Minibinder variants against a DUF2750 domain

A phenylalanine set among acidic side chains marks the binding site on the target, a DUF2750 domain-containing protein from Gammaproteobacteria. All structures and binding outcomes here come from computation, and none has been measured.

Target sequence: MSTSETNLSAFSQAVIAAGELWVLSADDEFVVVDSIEFEATDVMPLFSKQANAQALCIEDWASYQPVAVKLEEFFEEWLPSLDEDKVLVAIDLDENLVGEEIEAFTLAKQLAADDA

Starting binder: LRRQIQRIARDHRRAVARVLEALGGAQSEAERRERLRELRAVFVRSFKRALRAFRDEPDDVVEYAYYRLFDYHVAVMAALGDPFERPDFRRSN

Here is the predicted structure of the unmutated complex.
Amino acid sequence: MSTSETNLSAFSQAVIAAGELWVLSADDEFVVVDSIEFEATDVMPLFSKQANAQALCIEDWASYQPVAVKLEEFFEEWLPSLDEDKVLVAIDLDENLVGEEIEAFTLAKQLAADDA
Amino acid sequence: LRRQIQRIARDHRRAVARVLEALGGAQSEAERRERLRELRAVFVRSFKRALRAFRDEPDDVVEYAYYRLFDYHVAVMAALGDPFERPDFRRSN
């Protein structure tokens, strides 16, 4: 009963139920930040709910806004682009910018398993 | 594994062929747009099938299966005048 397994599973189930996930955007560009775990590695914050993404749009990030990404769009457009650019995803970052960093295909496998 | 991936890819190509045949017979712009949406749906379903079949395999197996399907899908869409365009992930700050 791992807490980290529960976090990914909870994220995936919420995304499947909503049919969408959320990213942060400003001026039609999507936020990417430095990994806290890996040198020279980019990470994209992903959120299971709009409110979770909106909560981070304060202080240095006040000019960003949540943007929805439908699951079909994630599988067709985002997944290959994240993979090609070697961008990890951080699922449901908290207010301290702490969250699990995983490969995009790791998330895709969990989503497909939960969408059965 | 390679035989399963080849079978999934073959089934994907067969499903695409059926949609392309229907597209060639489309009688309206609305019907044509629906067939184009079907191509996207066929790709996503085929990839979900691969994800489920290989859920216990390393990510690079799933990634290989993805690109076997994706490369064909992108080529088909490009031939129909709808080439793939990437989201912009450049830093904004």

That phenylalanine is target F75. The 93-residue binder lays its second and third helices across F75 and the surrounding helical surface, then runs a loop and a short strand toward target F30 and V32. Every replacement is in the binder, and each candidate is built on and compared with the running best, initially the starting design.

1. E63→R comes out ahead in the prediction and becomes the running best. The glutamate, on helix 3, sits close to the like charge of target D83. Arginine forms a salt bridge there and still rests against target F105. Relief of charge repulsion is the likely benefit.

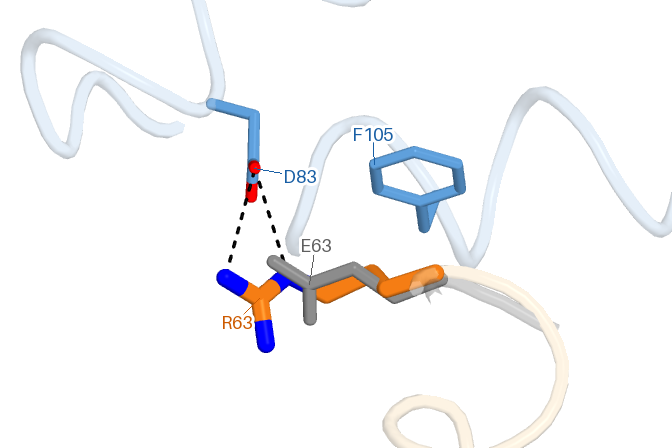
E63→R beside target D83 and F105, with the old side chain gray, the new one orange and target residues blue. In every panel, a dashed line is a polar contact in that particular model; the text follows the consensus of the predictions, so the two can differ.

2. R90→H is expected to be a weaker binder and is dropped. Both residues make the strand's backbone hydrogen bonds to target F30 and V32. Histidine adds contact with target V31 and a hydrogen bond to E29, but these apparently do not repay the lost salt bridge to D27.

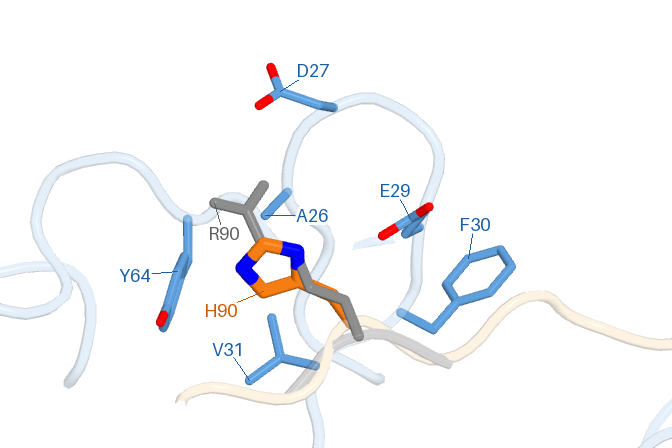
R90→H with target A26, D27, E29, F30 and V31.

3. With F43→K, predicted affinity is far lower, so F43 stays. This helix 2 phenylalanine lies against target E76. Lysine might seem a natural partner for that acid, but the candidate cannot be placed reliably on the target, leaving no new contacts to interpret. The ring may support the binder's own packing.

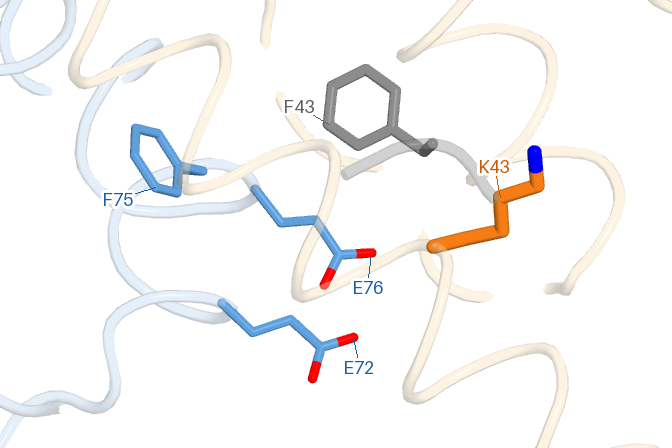
F43→K laid onto the earlier design's pose, near target E72, F75 and E76.

4. D59→L/F89→W is expected to be a stronger binder, and both replacements carry forward. On helix 3, leucine gives up a salt bridge to target K109, removes a like charge near E103, and packs against both residues and F105. On the strand, tryptophan occupies the same largely hydrophobic pocket around target M44, W78 and L82, trading contact with V87 for F30 and adding a hydrogen bond to D85. Either replacement could contribute.

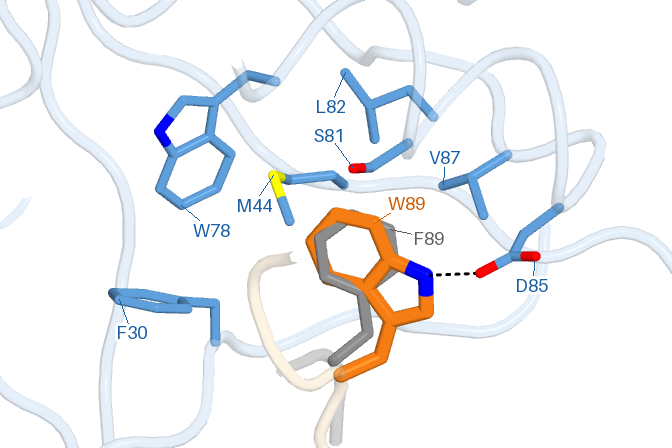
F89→W among target F30, M44, W78, L82 and D85.

5. Y67→K/F70→I comes out behind in the prediction and is set aside. On helix 3, Y67 covers target P80 and hydrogen-bonds to D83, whereas lysine finds no lasting partner. Position 70 also leaves target P80, moving to E76. Stripping two rings from the proline plausibly costs packing, though their shares cannot be separated.

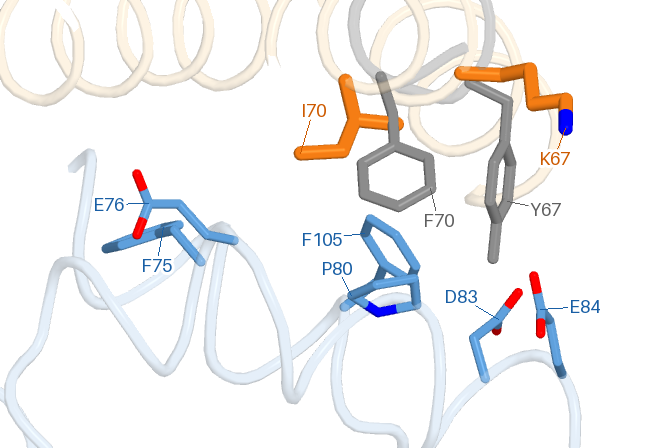
Y67→K/F70→I with target E76, P80, D83 and F105.

6. F84→V leaves predicted affinity about the same and is not kept. The loop phenylalanine touches target E77 and P80, while valine touches E76. A large ring seems dispensable here.

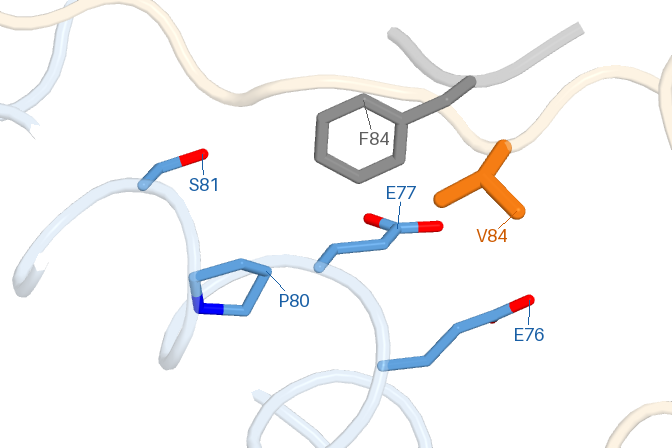
F84→V near target E76, E77, P80 and S81.

7. E57→A/R63→G comes out level in the prediction, and the running best stands. Loop residue 57 hydrogen-bonds to target K109 through its backbone, which alanine preserves. Glycine loses the arginine's salt bridges to target D83 and E103 and only grazes F105. This suggests that the earlier gain at 63 owes more to removing the acid than to adding a base.

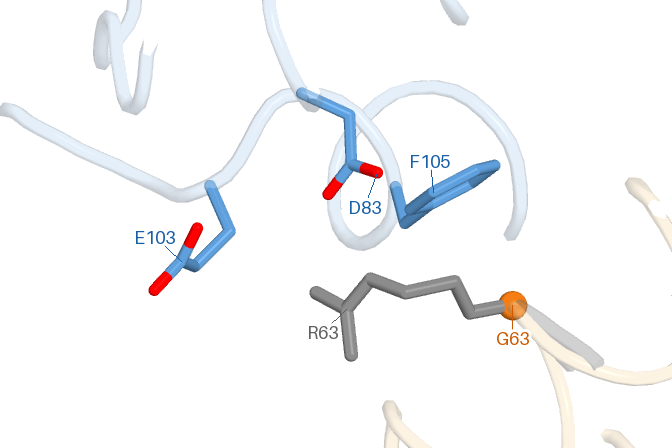
R63→G with target D83, E103 and F105.

8. Predicted affinity is higher with F47→V, which joins the running best. The helix 2 phenylalanine contacts target F75, L79 and F105, while valine scarcely reaches F75, so its own contacts do not explain the gain. Nearby, binder L51 now meets target F75 and binder R52 packs against target A112. The smaller side chain may let the helix settle more favorably.

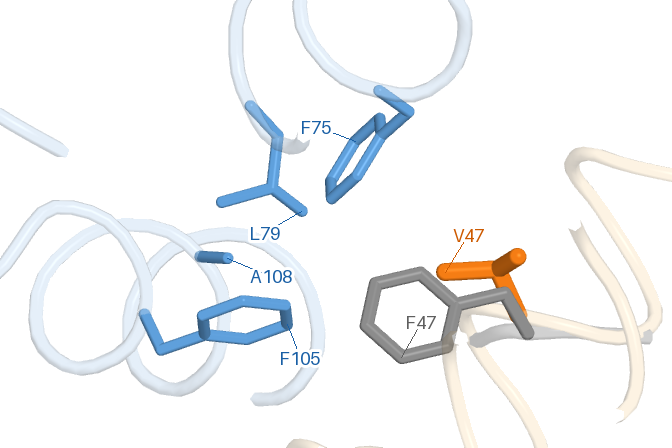
F47→V facing target F75, L79, F105 and A108.

9. V62→F/R90→W falls far behind in the prediction and is discarded. Position 62, on helix 3, touches target K109 either way. Tryptophan keeps the strand's backbone pairing but loses contact with target A26 and the salt bridges to D27 and E29. Lost charge pairing would fit the histidine result, although bulk at 62 may also hurt.

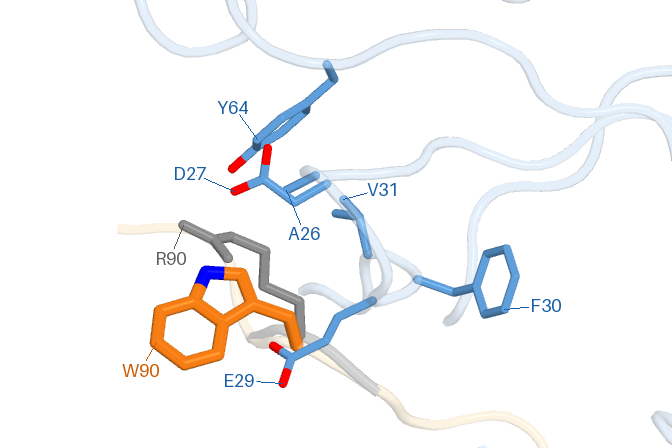
R90→W with target A26, D27, E29 and F30.

10. L59→I is expected to bind about as well, and leucine stays. Leucine spans target E103, F105 and K109, whereas isoleucine touches only F105. The broader contact appears to add little.

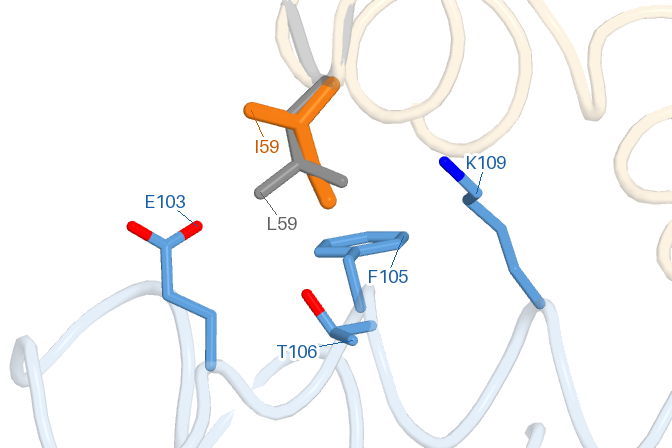
L59→I near target E103, F105, T106 and K109.

11. For K48→L/F84→A, predicted affinity is essentially unchanged, and neither replacement is retained. On helix 2, leucine preserves the lysine's packing against target F75 and A112 but loses its salt bridge to D115. Binder R52 picks up that bridge, perhaps compensating. Alanine at 84 makes no persistent target contact, again suggesting a tolerant position.

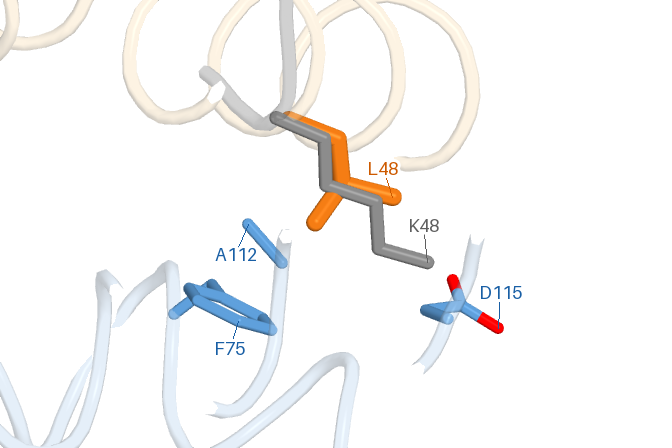
K48→L with target F75, A112 and D115.

12. F84→V, now in a binder carrying V47, again ties in the prediction and is left out. As before, contact shifts from target E77 and P80 to E76, and binder E85 approaches the like charge of target E77, with no evident net cost.

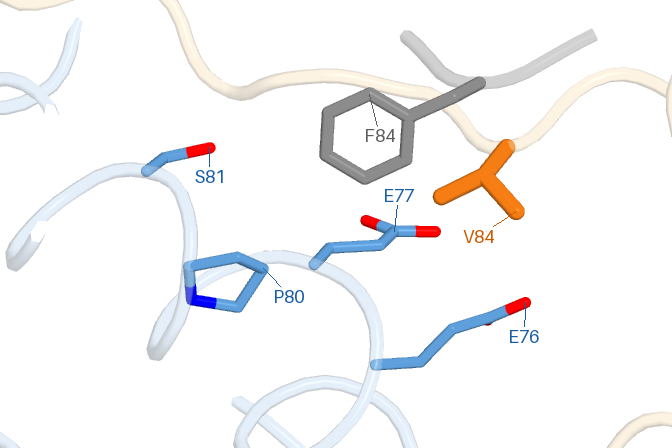
F84→V beside target E76, E77, P80 and S81.

13. S92→I comes out neither ahead nor behind in the prediction, so serine remains. Just past the strand, isoleucine exchanges a hydrogen bond to target Y64 for packing against V31, V33, W61 and Y64. The backbone bond to target V32 survives, and the polar and nonpolar options seem to balance.

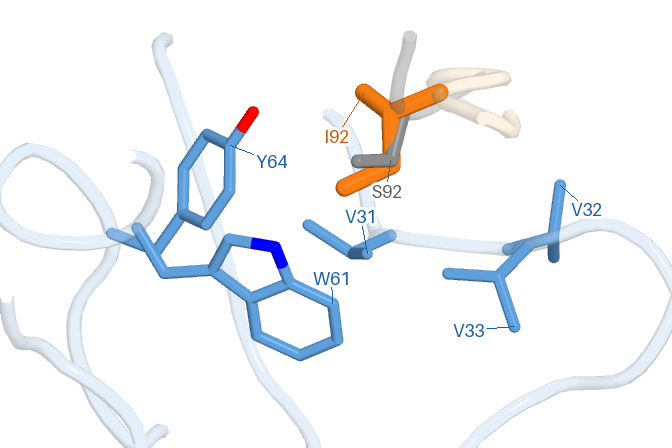
S92→I among target V31, V32, V33, W61 and Y64.

14. K48→L/L59→D has about the same predicted affinity and does not displace the running best. Leucine at 48 again loses the bridge to target D115. Aspartate at 59 restores both the bridge to target K109 and the like charge near E103. Tolerance of this reversal hints that W89 matters more in candidate 4, though no variant isolates it.

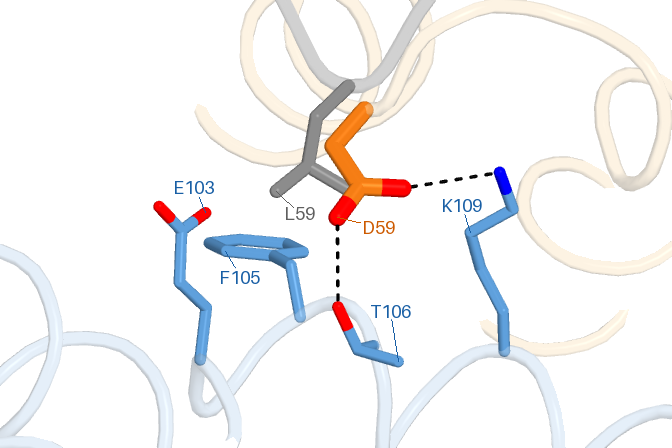
L59→D near target E103, F105, T106 and K109.

15. F84→L/E85→K is expected to be a comparable binder and is not carried forward. Leucine, like valine, leaves target E77 and P80 for E76. Binder E85 has no stable target partner, and lysine only brushes target E77, probably too lightly for the charge reversal to matter.

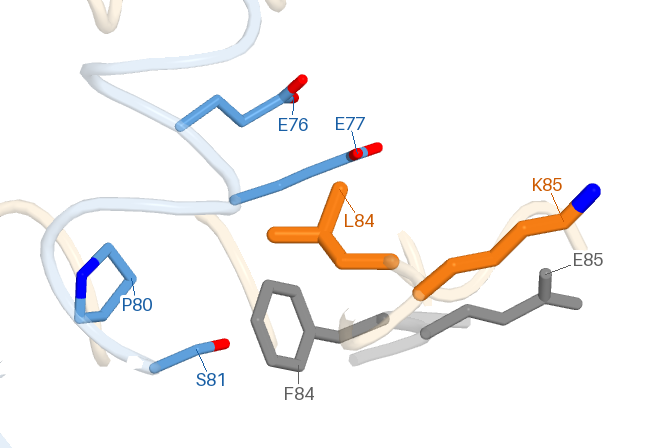
F84→L/E85→K with target E76, E77, P80 and S81.

16. Predicted affinity is lower for Y66→M/S92→F, and both are dropped. On helix 3, methionine keeps contact with target P80 and F105 but loses L79 and the tyrosine's hydrogen bond to the F75 backbone. Phenylalanine at 92 trades the hydrogen bond to target Y64 for packing against A26, V31 and Y64. Since 92 accepts isoleucine, losing Y66 is the likelier cause, but this remains an inference.

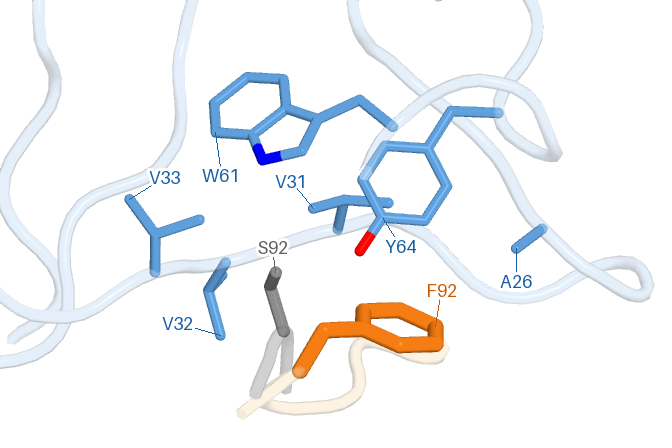
S92→F among target A26, V31, V32 and Y64.

17. E85→V/R86→L is expected to be a weaker binder and is not adopted. Valine at the previously unengaged position 85 only skims target E77. Loop residue R86 lies against target S81 and forms salt bridges with E84 and D85, all of which leucine gives up for contact with E77. The lost charge pairing probably accounts for the decline, though neither replacement is tested alone.

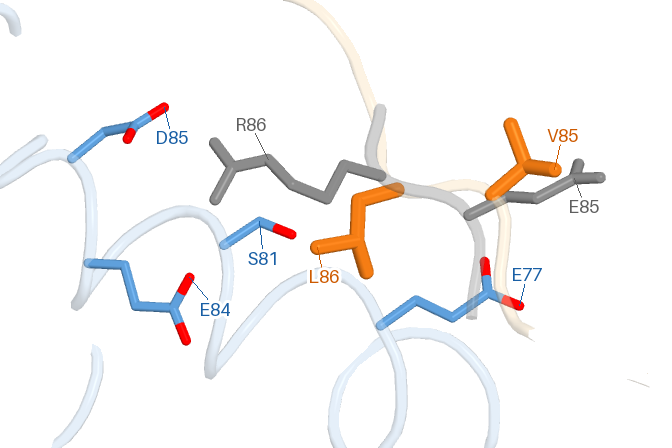
E85→V/R86→L with target E77, S81, E84 and D85.

The overall best is candidate 8, which carries F47→V/D59→L/E63→R/F89→W. Its predicted affinity is far higher than that of the start, and its interface is modelled with confidence.

Final binder: LRRQIQRIARDHRRAVARVLEALGGAQSEAERRERLRELRAVFVRSVKRALRAFRDEPLDVVRYAYYRLFDYHVAVMAALGDPFERPDWRRSN

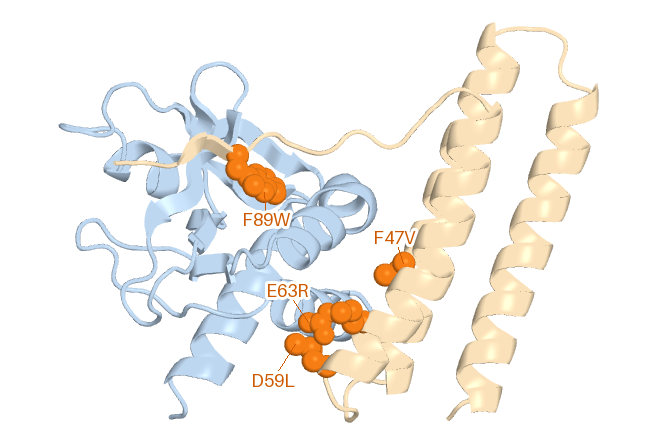
The final complex, with the target pale blue, the binder pale orange and side chains that differ from the start as orange spheres.

The predictions favor a binder that covers the target's nonpolar patches and complements the acids around them. On helix 3, this means aromatic side chains at 66, 67 and 70 around target P80, with the tyrosines also supplying hydrogen bonds. On helix 2, they favor phenylalanine over lysine at 43 and the smaller valine over phenylalanine at 47. Toward the C-terminus, the favored design pairs its backbone with target F30 and V32, places binder W89 in the pocket by target W78, and sets arginines at 86 and 90 against target acids. Support for positions 66, 67, 70, 86 and 89 comes only from paired replacements.

Binder positions 48, 57, 59, 84, 85 and 92 each accept some change with little predicted effect. The predictions argue against an acid at 63 beside target D83, a lysine at 43, removing the rings around target P80, and giving up the salt bridges of binder R86 and R90.